# Fitting a minibinder to an HPr family protein

Our target is an HPr family phosphocarrier protein from Kiritimatiellota, and the sequence here may be just one domain of it.

Here is the target: MVERKAVIKNEAGIHCRPTAVITQEAAKVDAVIMILSPGGTCQLGSALDLMMLGLSQGTLVNIQVEGPDEEQVADQFRELFETEFDFPNAGLGG

And here is our starting design, a minibinder of 85 residues: GMSPAEAVAFIKRLMREVKEEVEKKVRKEPEMAERMLSVARTYLYQALEEEGIDTPENKKLLDELFAAMAADIRKLAAEVKAANQ

Think of the site as having two sides. On one are the target's helical residues C16, R17, T19 and A20. On the other are A47, L48, D49, M51 and M52, also helical, flanked by the loop residues S46 and G54. The binder lays its second helix across both sides, while its first helix reaches S46 and L48.

Every structure and outcome you will meet is a computed prediction, with no measured affinity behind it. We compare each variant with the best design so far, which I call the parent sequence. Mutations are always in the binder.

## The C16 and R17 side

We begin with Q46W, on the second helix. The binder's glutamine rests against the target's C16 and hydrogen bonds to its backbone. The predicted binding verdict for Q46W: improved.

Tryptophan gives up the hydrogen bond but spreads across C16, R17 and A20, while the binder's E50 stops lying closely against R17. The broad ring probably buries enough surface to repay the lost bond. We carry Q46W forward.

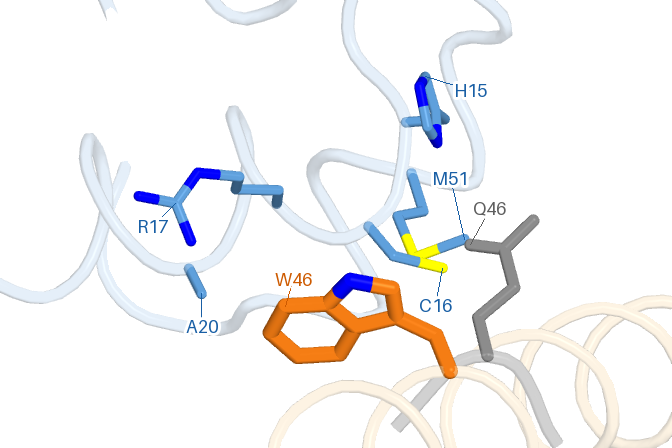
Q46W beside the target's H15, C16, R17, A20 and M51, with the old side chain in gray, the new one in orange and target residues in blue. Each close-up shows one of several predicted models, with close polar atoms joined by dashes; the text goes by what most predictions agree on, which may be fewer bonds.

One turn along the helix comes E50R. In the parent sequence, this glutamate forms a salt bridge with the target's R17. E50R is predicted to leave the binder holding the target about as tightly as before.

The arginine finds no lasting partner, and elsewhere the binder's M32 settles against the target's M52. The salt bridge seems dispensable in this setting, or its loss is offset. With nothing gained, we keep E50.

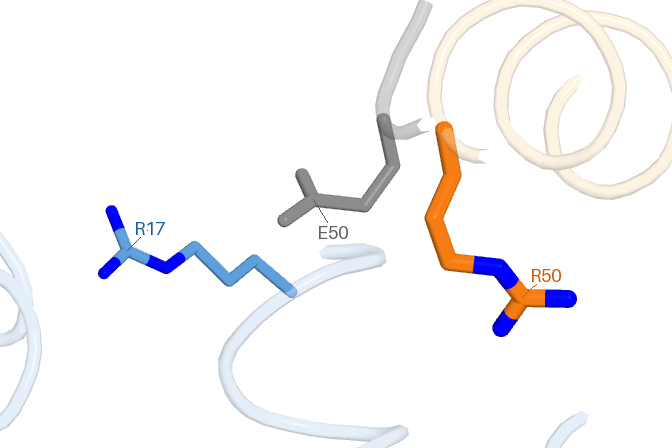
E50R, shown with the target's R17.

## Around S46, L48 and M52

Now take M36Q, on the second helix, where the binder's methionine lies against the target's L48 and M52. We examine modelled binding for this variant, and the result is a large loss relative to the parent sequence.

The binder can no longer be placed reliably on the target, so we have no new contacts to read. A likely reason is that an amide pays to shed its water, and these two oily neighbours offer no hydrogen bonds in return.

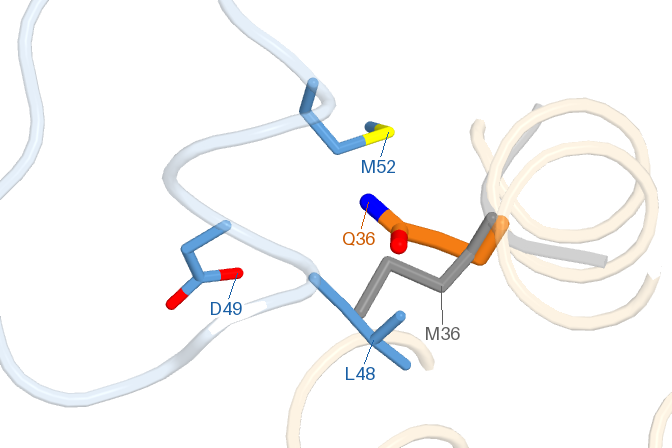
M36Q near the target's L48, D49 and M52, with the variant laid onto the parent's pose.

On the first helix we have E21R. The glutamate hydrogen bonds to the target's S46. Against the target, the E21R form is predicted to perform far worse than the parent sequence.

No trustworthy arrangement of the complex emerges. Arginine is longer, and its side chain donates hydrogen bonds where glutamate accepts them, so it may be a poor partner for the serine in this space.

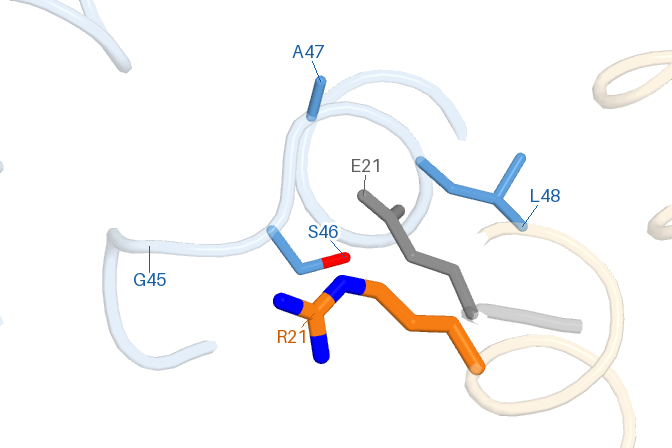
E21R beside the target's G45, S46, A47 and L48.

Next is K25A, also on the first helix, where the lysine only grazes the target's D49. So, K25A versus the parent sequence: the variant is expected to bind much more weakly.

Its position on the target becomes uncertain, which so faint a contact hardly explains. Perhaps the long stem of lysine shelters the edge of the interface in a way that alanine cannot.

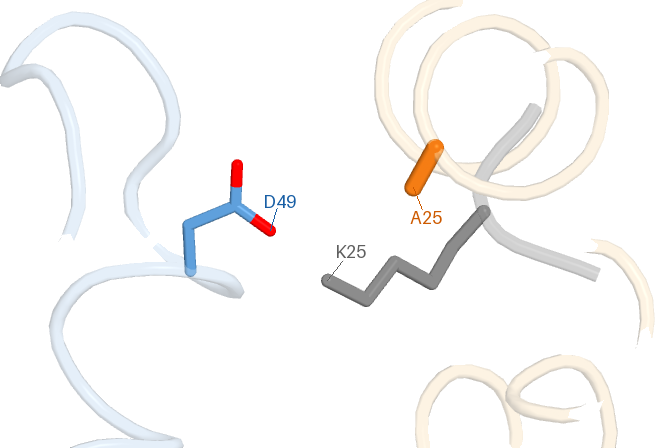
K25A, shown with the target's D49.

Now we have a pair, K25E and M36F. The lysine brushes the target's D49, and the methionine sits on L48 and M52. The computed binding verdict for the pair: greatly worsened.

There is no dependable docking to inspect. Glutamate could repel D49, and a rigid phenyl ring could crowd the space that methionine bends into, but this variant cannot separate the two. The parent sequence still carries only Q46W.

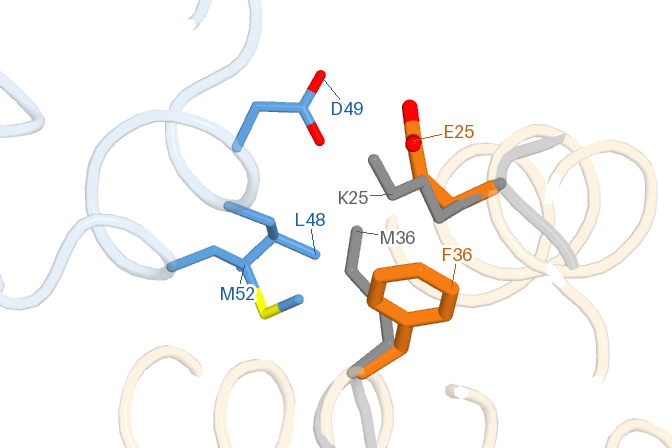
K25E and M36F near the target's L48, D49 and M52, with the variant laid onto the parent's pose.

Another pair is V22A with M36A. The valine, on the first helix, just reaches the target's L48, while the methionine leans on L48 and M52. Together, the mutations are predicted to leave the binder holding the target more tightly.

A22 still only skims L48, and A36 touches M52 alone. Around them, the binder's E21 gains a hydrogen bond to the backbone of L48, its K25 and M32 meet M52, and its Y43 comes off L48. Smaller nonpolar side chains may let the helices settle more snugly, though we cannot credit either mutation alone. Both join the parent sequence.

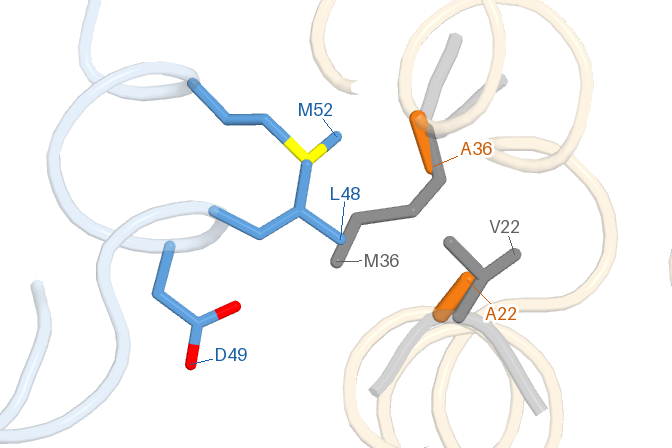
V22A and M36A beside the target's L48, D49 and M52.

Consider E21Q. The glutamate now lies against the target's S46 and L48, hydrogen bonding to the serine and to the leucine's backbone. When we examine predicted binding, the result is a gain over the parent sequence.

Glutamine makes the same contacts, so contacts do not explain the gain. My inference is that a neutral amide is cheaper to bury than a charge, especially near the target's acidic D49. We keep Q21.

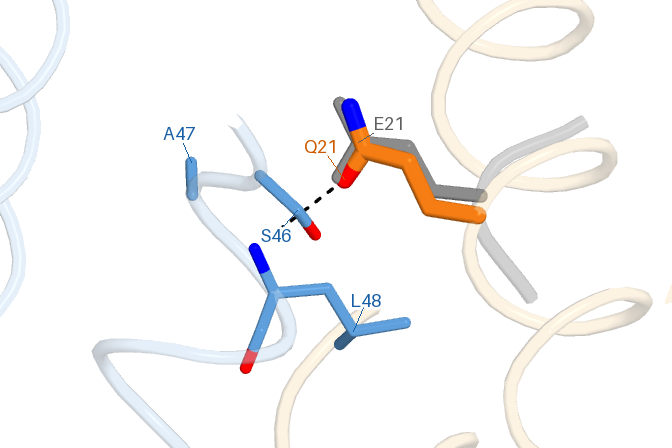
E21Q beside the target's S46, A47 and L48.

Next comes K25I, at a lysine that now rests on the target's M52. Against the target, the K25I form is computed to perform better than the parent sequence.

Isoleucine reaches both L48 and M52. The binder's V18 and A40 also close in on L48, while its V39 lets go of that residue. A branched hydrocarbon plausibly suits this oily patch, supplying bulk that alanine lacks without the charge of lysine. I25 is carried forward.

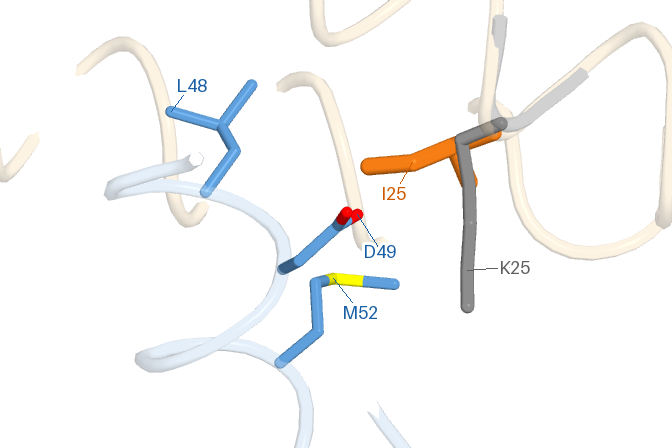
K25I beside the target's L48, D49 and M52.

Back on the second helix, A36E replaces an alanine that touches the target's M52. So, A36E versus the parent sequence: the variant binds far more weakly in the prediction.

The binder adopts a different pose, in which the glutamate has no consistent contact with the target. Taken with M36Q, this suggests that polar groups are unwelcome at position 36.

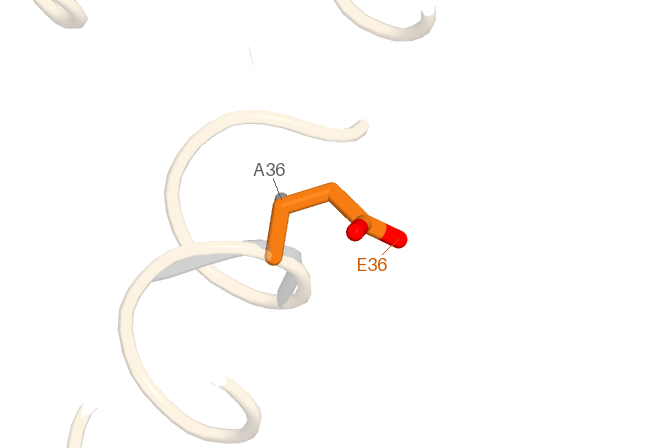
A36E, with the parent binder laid onto the variant's pose.

## Along the second helix, between C16 and M52

Let us turn to W46E. The tryptophan covers the target's C16, R17 and A20. The predicted binding verdict: much worse.

Glutamate touches C16 and hydrogen bonds to its backbone, much as the original glutamine does, but it leaves R17 and A20. The binder's V18 also slips off the target's L48. A hydrogen bond here seems a poor substitute for the coverage of the ring.

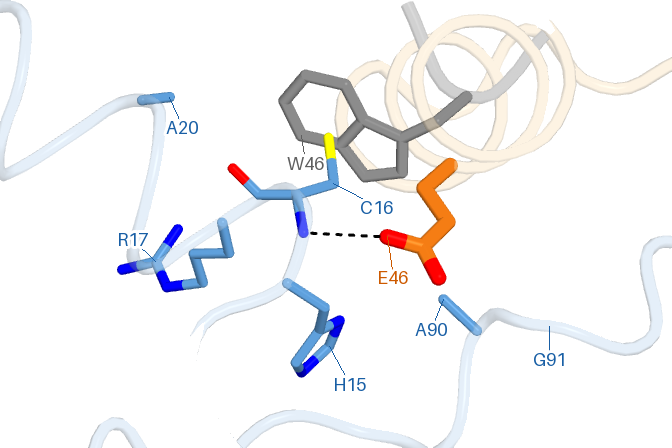
W46E with the target's H15, C16, R17, A20, A90 and G91.

Now for Y43E. This tyrosine spans the two sides of the site, touching the target's C16, A47 and M51. The mutation is expected to leave the binder holding the target far less tightly.

The binder sits differently, and E43 makes no lasting contact. Presumably a shorter, charged side chain cannot fill the largely nonpolar space that the aromatic ring occupies.

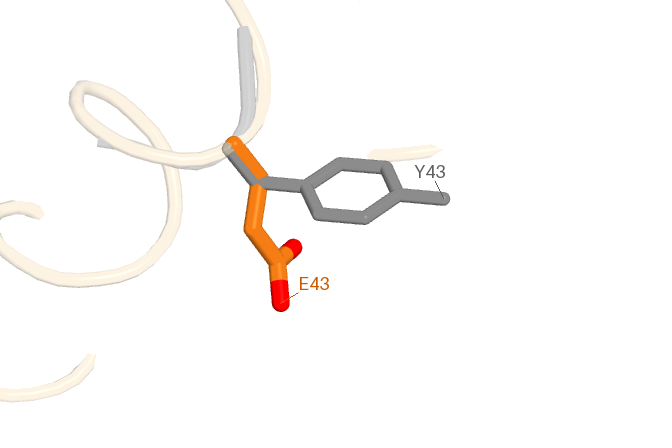
Y43E, with the parent binder superposed on the variant's pose.

With R35M, we change an arginine that lies along the target's M52 and hydrogen bonds to its backbone. Looking at computed binding, we find a large loss relative to the parent sequence.

Methionine still touches M52 but cannot make the hydrogen bond. Elsewhere, the binder's I25 meets D49, and its V39 gains contact with L48 as V18 loses it. The polar tip of arginine probably anchors this edge in a way that nonpolar contact cannot.

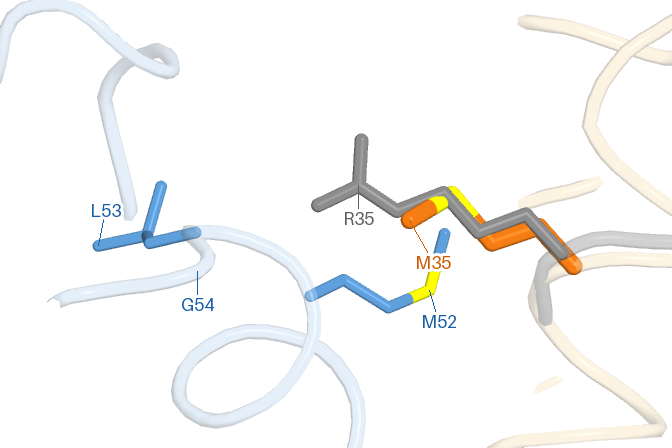
R35M beside the target's M52, L53 and G54.

Then there is E50L, at the glutamate that pairs with the target's R17. Against the target, the E50L form is predicted to perform far worse than the parent sequence.

Leucine has no stable contact with the target. It is tempting to blame the missing salt bridge, but remember that E50R also removes it, at no clear cost in an earlier parent sequence. Perhaps this position needs a water-friendly side chain, or the bridge matters more now. The contacts do not settle it.

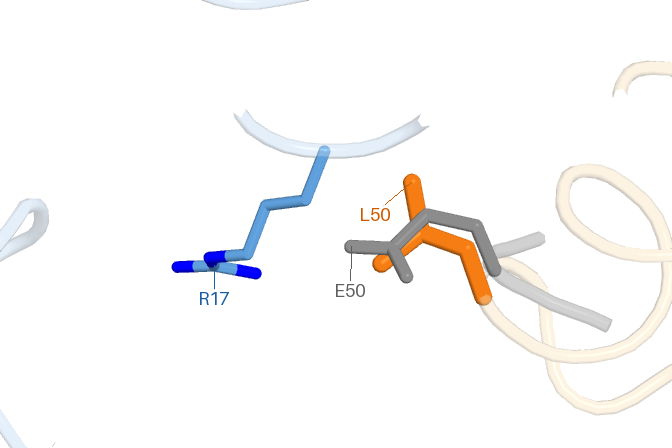
E50L, shown with the target's R17.

W46V puts valine in place of the ring lying over the target's C16, R17 and A20. So, this variant versus the parent sequence: its modelled binding is much weaker.

We get no reliable placement of the binder. Being hydrophobic is apparently not enough at position 46, and valine is probably too short to cover the surface that tryptophan does.

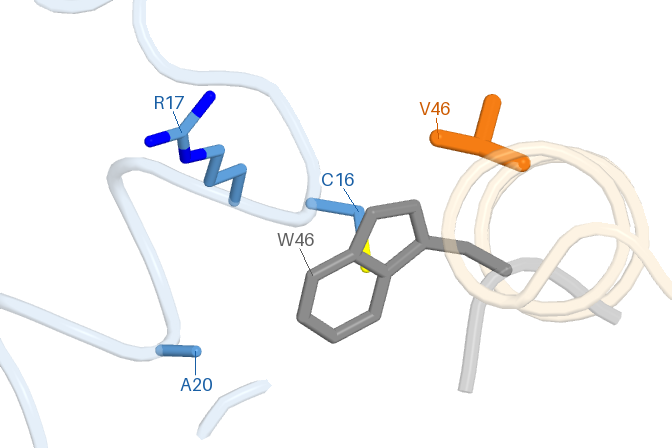
W46V beside the target's C16, R17 and A20.

## The rim of the site

Here Q21E comes together with W46E. The glutamine touches the target's S46 and L48, hydrogen bonding to the serine and the leucine's backbone, and the tryptophan spans C16, R17 and A20. The computed binding verdict: greatly worsened.

E21 keeps the glutamine's contacts, but E46 touches only C16. The binder's V18 also leaves L48, and its I25 leaves M52. Since W46E alone brings a large predicted loss, we cannot say what Q21E adds.

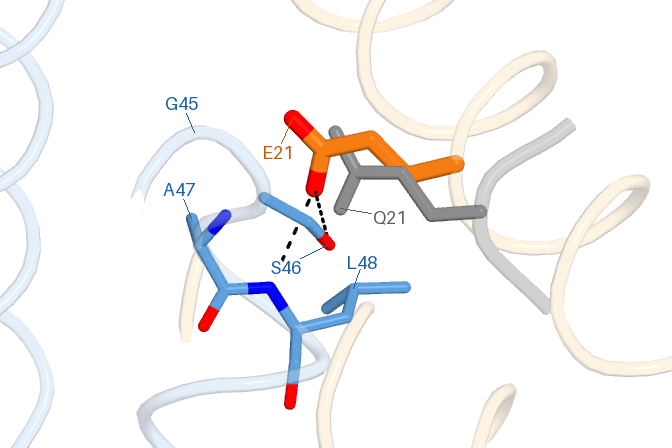
Q21E beside the target's G45, S46, A47 and L48.

Next we pair M32F with R35H, on the second helix. Both original residues rest on the target's M52, and the arginine also bonds to its backbone. The pair is predicted to leave the binder attached far less tightly.

Neither ring keeps a contact with the target. The binder's V18 loses L48, and its Q21 loses the hydrogen bond to S46. Stiff rings may fit around M52 less well than flexible chains, although either mutation could be responsible.

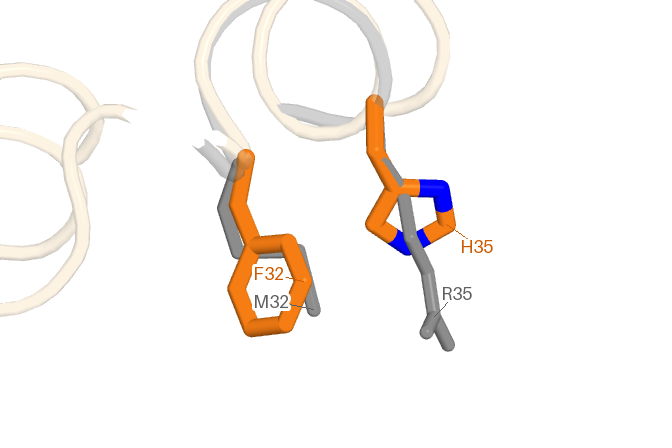
M32F and R35H, with the parent binder laid onto the variant's pose.

On the first helix, I25E replaces the isoleucine nestled against the target's L48 and M52. We examine predicted binding, and the result is a large loss relative to the parent sequence.

The complex has no convincing arrangement. Glutamate would bring a negative charge against oily side chains and close to the target's D49. That could explain why this position accommodates lysine more readily than an acid.

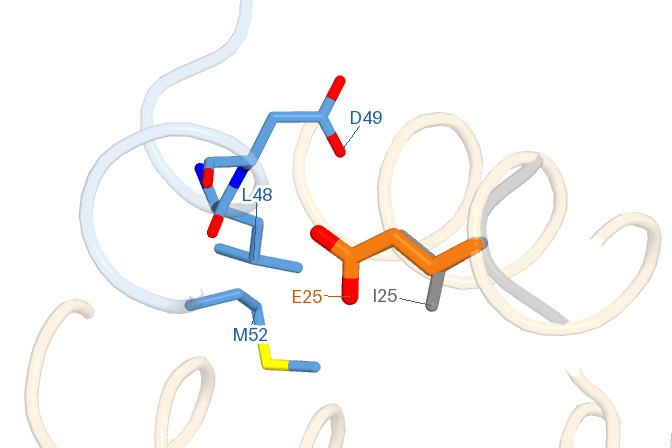
I25E near the target's L48, D49 and M52, with the variant laid onto the parent's pose.

Now take R35I, at the arginine that both touches the target's M52 and bonds to its backbone. Against the target, the R35I form is expected to perform worse than the parent sequence.

Isoleucine makes only glancing contact with M52. Like methionine, it lacks the hydrogen bond, which supports the idea that this bond matters. The contacts do not explain why the loss is milder than with R35M.

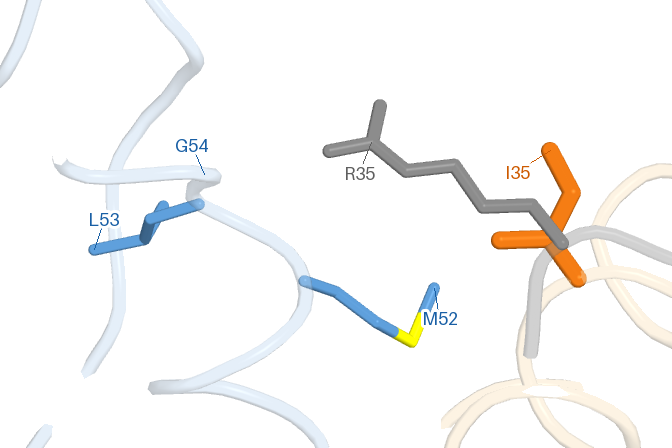
R35I beside the target's M52, L53 and G54.

## The whole interface

The best design overall carries E21Q, V22A, K25I, M36A and Q46W. It is predicted to bind far better than the starting design, and its interface is modelled with confidence.

Here is its sequence: GMSPAEAVAFIKRLMREVKEQAEKIVRKEPEMAERALSVARTYLYWALEEEGIDTPENKKLLDELFAAMAADIRKLAAEVKAANQ

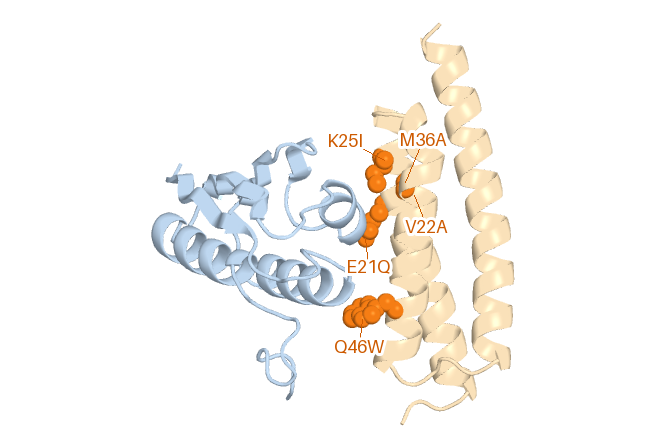
The whole final complex, with the target in pale blue, the binder in pale orange and the side chains that differ from the start as orange spheres.

So what does this target want from a binder? The predictions favor a close nonpolar fit around the target's L48, M51 and M52, supplied by the binder's V18, I25, M32, A36, V39 and A40. They prefer hydrophobic bulk at position 25 and small side chains at 22 and 36, though those alanines are tested only as a pair. They also favor broad aromatic rings, with the binder's Y43 bridging the site and its W46 covering the target's C16, R17 and A20.

At the rim, they favor a neutral amide at binder position 21, bonding to the target's S46 and L48 backbone, and arginine at 35, reaching the backbone of M52. At position 50, glutamate pairs with the target's R17, although arginine does about as well where it is tried.

The predictions steer us away from polar side chains at binder position 36, acids at 25, 43 and 46, and small replacements at 25 and 46. They also count against arginine at 21, leucine at 50, and replacements at 35 that give up the backbone hydrogen bond.